A phenylalanine lies among the tyrosines, leucines and isoleucine of a set of strands in the ZU5 domain of the rat netrin receptor UNC5A. This oily surface and the loops around it form the site for an 86-residue minibinder. Every structure and every verdict on binding here comes from calculation, not from experiment.

Target sequence: NMAYGTFNFLGGRLMIPNTGISLLIPPDAIPRGKIYEIYLTLHKPEDVRLPLAGCQTLLSPVVSCGPPGVLLTRPVILAMDHCGEPSPDSWSLRLKKQSCEGSWEDVLHLGEESPSHLYYCQLEAGACYVFTEQLGRFALVGEA

Starting binder: GSDDDRPFTIYFPDGRSVSANSLKELRRKLRVFLRQILNTNTSADDLLSAIENDTSFDRYYERFSSESQLRLLIDFLRSFGFEVRE

A model of the two together, with the target as the first chain:
Amino acid sequence: NMAYGTFNFLGGRLMIPNTGISLLIPPDAIPRGKIYEIYLTLHKPEDVRLPLAGCQTLLSPVVSCGPPGVLLTRPVILAMDHCGEPSPDSWSLRLKKQSCEGSWEDVLHLGEESPSHLYYCQLEAGACYVFTEQLGRFALVGEA
Amino acid sequence: GSDDDRPFTIYFPDGRSVSANSLKELRRKLRVFLRQILNTNTSADDLLSAIENDTSFDRYYERFSSESQLRLLIDFLRSFGFEVRE
Repeated sequence: NMAYGTFNFLGGRLMIPNTGISLLIPPDAIPRGKIYEIYLTLHKPEDVRLPLAGCQTLLSPVVSCGPPGVLLTRPVILAMDHCGEPSPDSWSLRLKKQSCEGSWEDVLHLGEESPSHLYYCQLEAGACYVFTEQLGRFALVGEA
Repeated sequence: GSDDDRPFTIYFPDGRSVSANSLKELRRKLRVFLRQILNTNTSADDLLSAIENDTSFDRYYERFSSESQLRLLIDFLRSFGFEVRE
């Protein structure tokens, strides 16, 4: 499950059909005069080694958007589903991103102030919208 | 508190506007904006109607939204020609 497309400063939308996974590239996120080929990949759980502590549960698909390392002058929005049931009060939620070295890091603790402002997440029942200035591999993880 | 009585206005690129009388109401309206833009080819009329008529309550959004998210959402709106003023 993969999608790709070519975009410039006008932005656009990239979707993996029938997965609920999409990437919105707003106007001016891609610098004027640049053309990026952007991809979106849904990973199977067996193909990804996301380290989870014993209290942690994967609540979303693992999704890559790329290429990593391109300059974005505004955040892009990665949309994906999540399965955090039975209620929001049951979870302490973390957005994890895989680093360029391959290790996974918590880049956001949802509902908490973030000093970096590089990431944030609008979370709704069943839906997760990740705002990021850096393309990469993301997952939503919960601790009960 | 006194923060509950803070008026805000969302200005559309065509000059129309939508008001909110508190930070909580603003956050709720901005949620509807993002959802409509992400999932549809929504006209300005449809977006205005959706924002004005939304009475939904989302437990996840209420639990996990924060004031810092408003700045990023407002910047997102500005990329599409909208403005938000207190």

At the start, the binder's helix 1 lays L34 against that phenylalanine, target F131, and L38 against target L24, I77 and Y129. Binder L73 and F76 reach the same phenylalanine from helix 3, while a binder loop carrying Y60 and F64 covers target P88 and L123. Each mutant is compared with the parent, the best design so far.

## Mutant 1: N39D

N39D leaves predicted affinity about where it was. The asparagine, in binder helix 1, only grazes target R13 and Y129. An aspartate could in principle pair with that arginine, but it makes no lasting contact with the target. The starting design remains the parent.

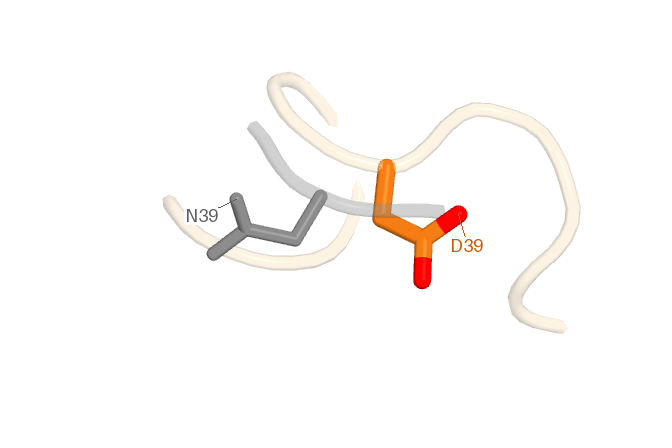
N39D with the parent laid onto the new pose, the old side chain gray and the new one orange; target residues, blue in close-ups, are too distant to appear. In every panel, a dashed line is a polar contact in that particular model; only those that persist from model to model count as bonds in the text.

## Mutant 2: Y60T

With Y60T, predicted affinity falls. From the binder loop, the tyrosine touches target H82, G84, S87, P88, L123, E124 and A125, and hydrogen-bonds to the backbone of G84. Threonine retains only target P88, and the binder shifts. Its short side chain probably cannot span the surface that the ring covers, so the tyrosine stays.

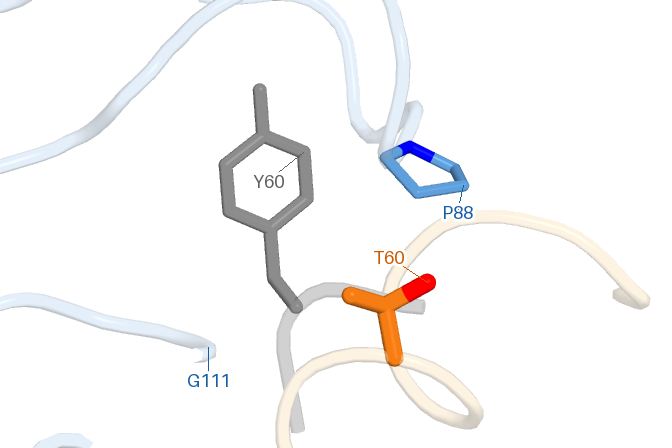
Y60T beside target P88 and G111, with the parent laid onto the new pose.

## Mutant 3: R59M

The R59M mutant is predicted to bind about as well as the parent. The arginine, in the binder loop, rests against target P88, whereas methionine finds no regular partner. That contact appears to be worth little, and the mutation is not kept.

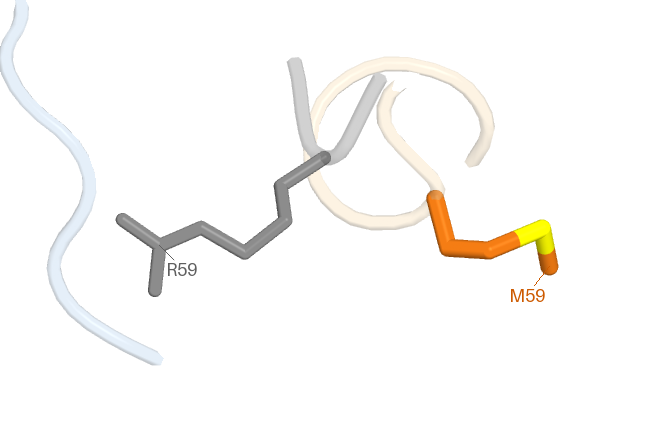
R59M with the parent overlaid on the new pose and no target residue near enough to draw.

## Mutant 4: L38W

L38W comes out behind in the prediction. Tryptophan keeps the leucine's contacts with target L24, I77 and Y129 and extends to R13 and A79, while its backbone hydrogen-bonds to R13. However, the binder shifts. The rigid double ring may fit here only by displacing helix 1, so touching more residues need not help. The parent is unchanged.

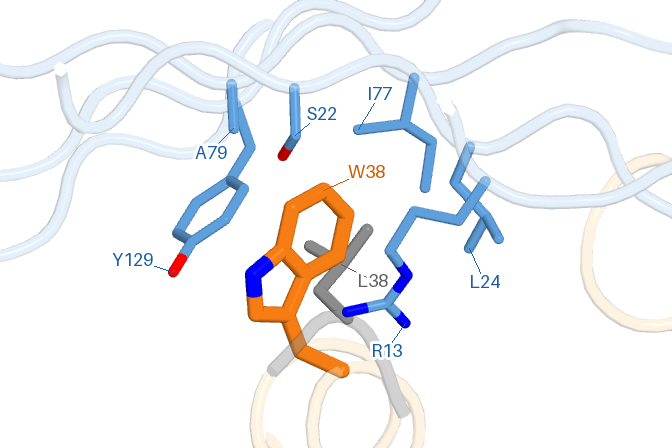
L38W among target R13, S22, L24, I77, A79 and Y129.

## Mutant 5: R35Y

Computed binding holds level with R35Y. The arginine, in binder helix 1, just brushes target E124 and Y129, and the tyrosine settles against E124. As the binder moves, its R27 gains contact with target Y120 but its L34 leaves target Y129. The gains and losses may cancel, and the mutation is set aside.

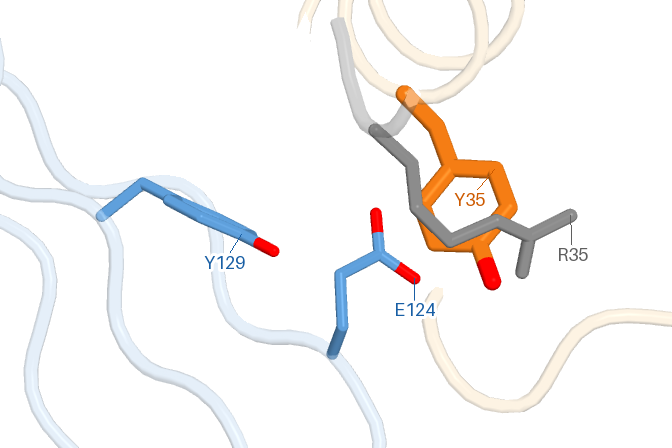
R35Y next to target E124 and Y129.

## Mutant 6: D58N

D58N makes no clear difference to predicted affinity. The aspartate, in the binder loop, sits near the like charge of target E124, but also hydrogen-bonds to the backbone of target A125. Neutral asparagine removes the repulsion, yet the binder shifts and the residue loses its hold on the target. One effect may offset the other, and the aspartate stays.

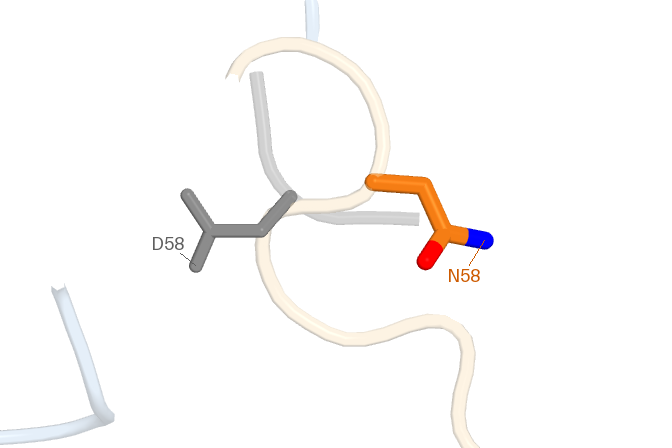
D58N with the parent laid onto the new pose and no target residue within drawing range.

## Mutant 7: F80Y

F80Y ties with the parent in the prediction. From binder helix 3, either ring lies against target P26 and P27, a common pairing of aromatic side chains with prolines. The added hydroxyl finds no hydrogen bond on the target, which may be why it adds nothing. The phenylalanine is retained.

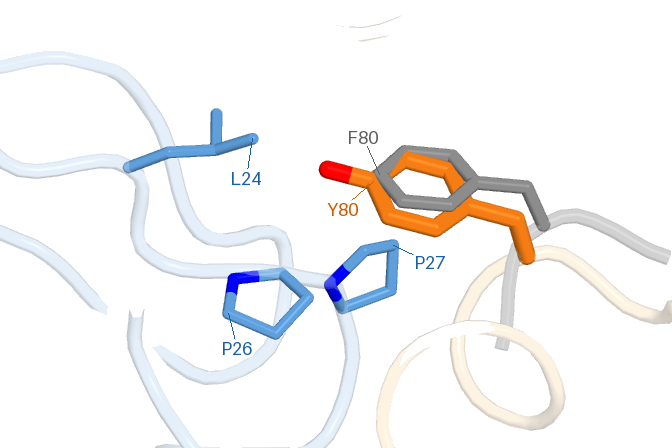
F80Y alongside target L24, P26 and P27.

## Mutant 8: S79F

The S79F mutant is predicted to bind far more weakly. The small serine in binder helix 3 sits against target R74. With phenylalanine there, the binder cannot be placed reliably, so its contacts cannot be read. A lack of room for the ring is a plausible but unconfirmed cause, and the mutation is dropped.

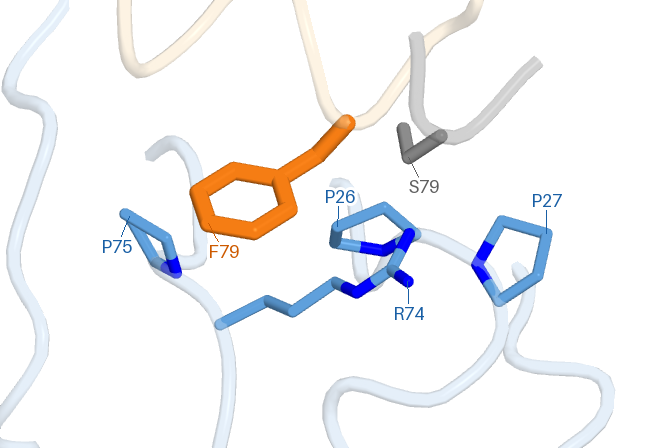
S79F with target P26, P27, R74 and P75.

## Mutant 9: L38M

With L38M, predicted affinity rises. Methionine covers the same target residues as leucine, L24, I77 and Y129, and its backbone gains a hydrogen bond to target R13. Tryptophan makes that bond too, so the bond alone is an unlikely explanation. More probably, a flexible, unbranched chain adapts to this patch better than branched leucine or bulky tryptophan. This mutant becomes the parent.

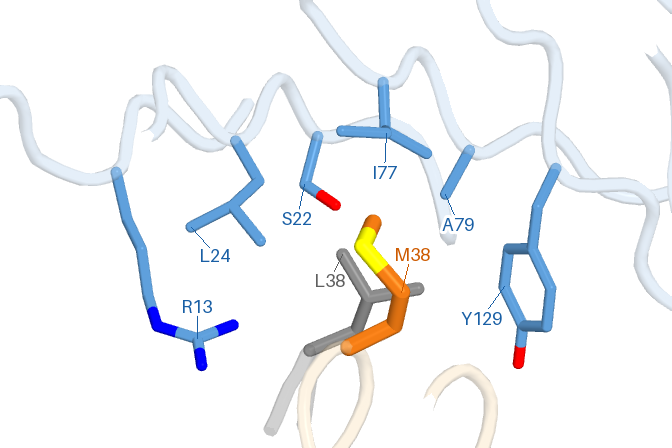
L38M among target R13, S22, L24, I77, A79 and Y129.

## Mutant 10: S66R

Computed binding goes down sharply with S66R. The serine, in the binder loop, only skims target E113, and although arginine could complement that charge, the mutant yields no trustworthy arrangement of the complex. The contacts do not explain so large a loss. The serine stays.

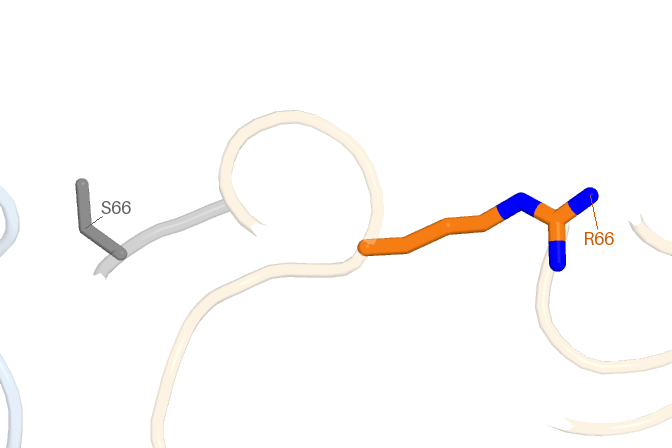
S66R with the parent overlaid on the new pose and no target residue close enough to show.

## Mutant 11: S68H

The S68H mutant is predicted to bind more tightly. In the parent, this serine of binder helix 3 hardly reaches target H117, whereas histidine hydrogen-bonds to that residue's backbone. The longer polar side chain probably bridges a gap to the target loop. Binder Y60 also gains a hydrogen bond to the backbone of target W91. S68H is carried forward with L38M.

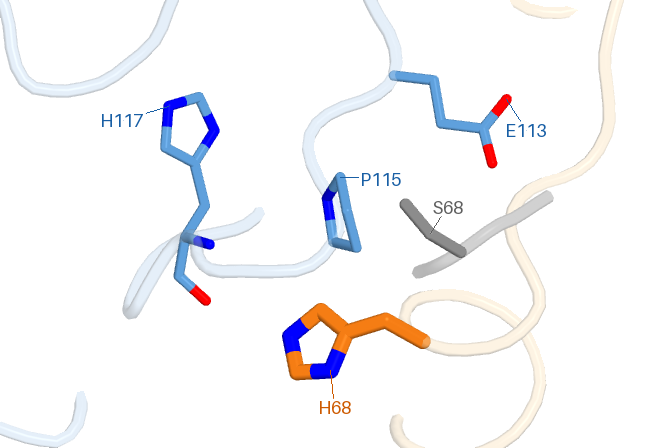
S68H near target E113, P115 and H117.

## Mutant 12: Y61F

Predicted affinity is essentially unchanged by Y61F. The tyrosine, in the binder loop, touches target G111 and hydrogen-bonds to the backbone of target C121. Phenylalanine, lacking the hydroxyl, leans on target Y120 instead. New packing may make up for the lost bond, and the parent keeps its tyrosine.

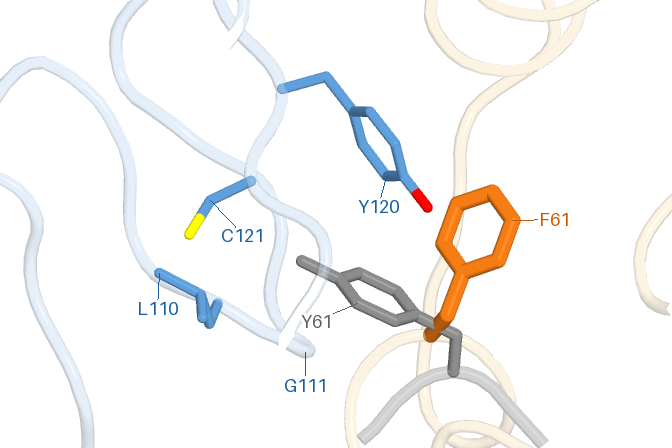
Y61F with target L110, G111, Y120 and C121.

## Mutant 13: F64K

F64K comes out roughly even in the prediction. In the current parent, this binder loop ring lies against target E112 and E113. Lysine forms no stable contact despite those nearby acids. Binder R27 and R31 gain hydrogen bonds to target Y120, which may compensate for the missing ring. The mutation is not adopted.

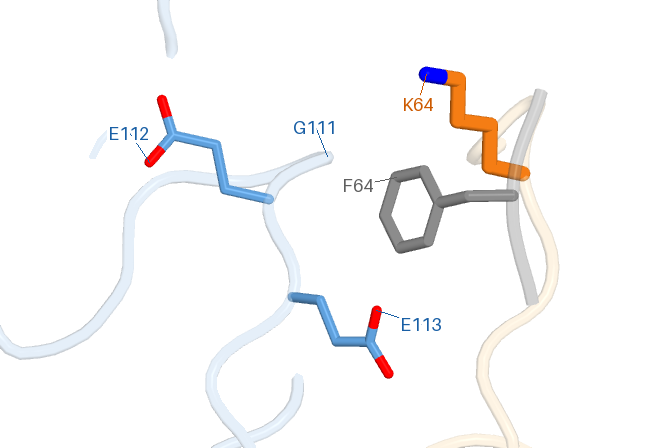
F64K beside target G111, E112 and E113.

## Mutant 14: M38L

M38L, which restores the starting leucine, is predicted to bind worse. Both residues contact target L24, I77 and Y129, and both make the backbone hydrogen bond to target R13. Their partners therefore do not explain the difference, which may lie in how snugly each side chain fits. Methionine stays.

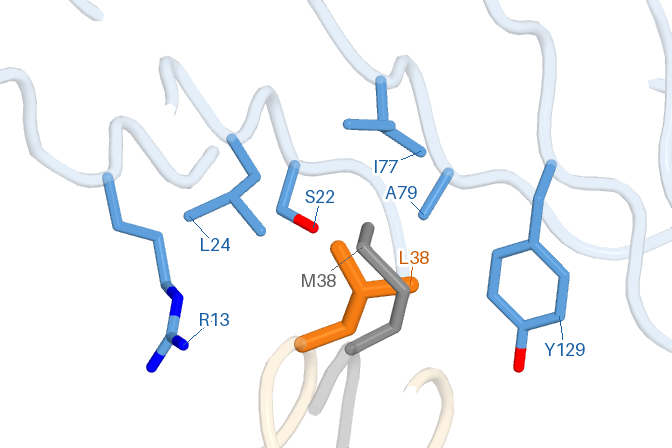
M38L among target R13, S22, L24, I77, A79 and Y129.

## Mutant 15: S65V

Computed binding goes up with S65V. Neither serine nor valine makes sustained contact with the target from this binder loop position, so any effect is presumably indirect. Nearby, binder R59 gains contact with target P88, and binder Y61 meets target L110 while losing its bond to target C121. Valine restricts backbone motion and may favor a useful loop shape. S65V joins the parent.

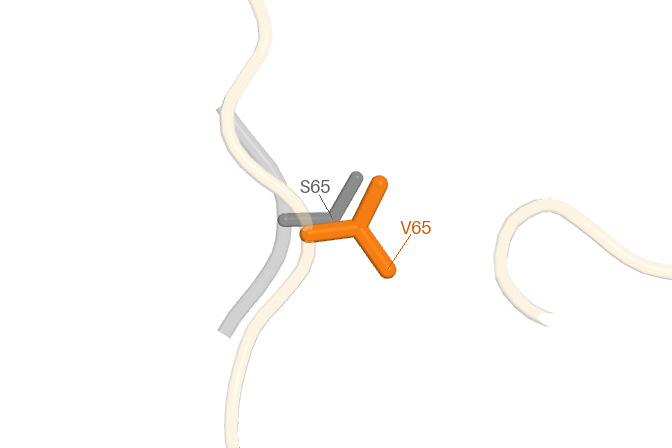
S65V, with no target residue near enough to draw.

## Mutant 16: M38L

Made again in the parent that carries V65, M38L comes out behind in the prediction. Methionine touches target L24, I77 and Y129, but leucine now holds only Y129. This supports the inference that methionine fits the patch better, and it is retained.

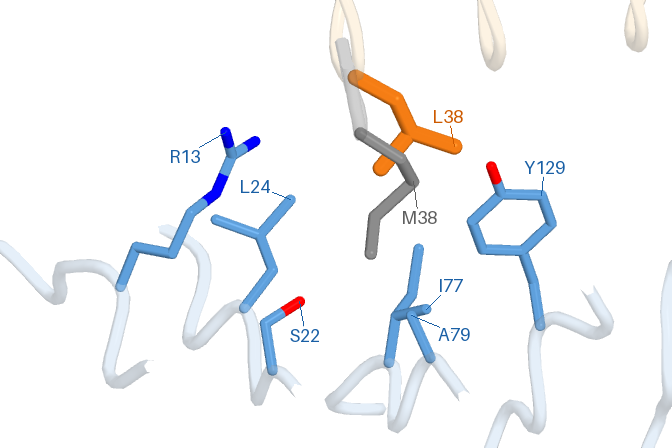
M38L in the V65 binder, with target R13, S22, L24, I77, A79 and Y129.

## The best design and what the target favors

The best design overall is mutant 15, which combines L38M, S65V and S68H and is predicted to bind far better than the start.

Final binder: GSDDDRPFTIYFPDGRSVSANSLKELRRKLRVFLRQIMNTNTSADDLLSAIENDTSFDRYYERFVSEHQLRLLIDFLRSFGFEVRE

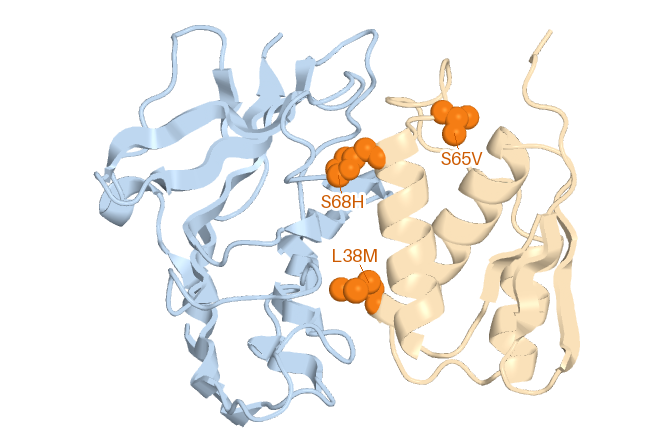
The whole final complex, with the target pale blue, the binder pale orange and the side chains that differ from the start as orange spheres.

The predictions favor hydrophobic cover for target L24, I77, Y129 and F131. Binder L34, M38, L72, L73 and F76 supply it, although only position 38 is varied here. At that position, flexible methionine is preferred to leucine, and leucine to tryptophan. Around this core, the final model has salt bridges from binder R31 and R35 to target E124, and from binder D75 to target R74.

In the binder loop, the predictions favor a broad aromatic side chain at 60, against target P88 and L123, and valine over serine at 65, even without direct contact. In helix 3 they favor histidine at 68, which can hydrogen-bond to target H117, and a small residue such as serine at 79. The single substitutions at binder positions 35, 39, 58, 59, 61, 64 and 80 make little computed difference.

The changes to avoid, by these predictions, are shrinking binder Y60 to threonine and placing tryptophan at 38, and above all replacing the small serines at 66 and 79 with arginine and phenylalanine, respectively.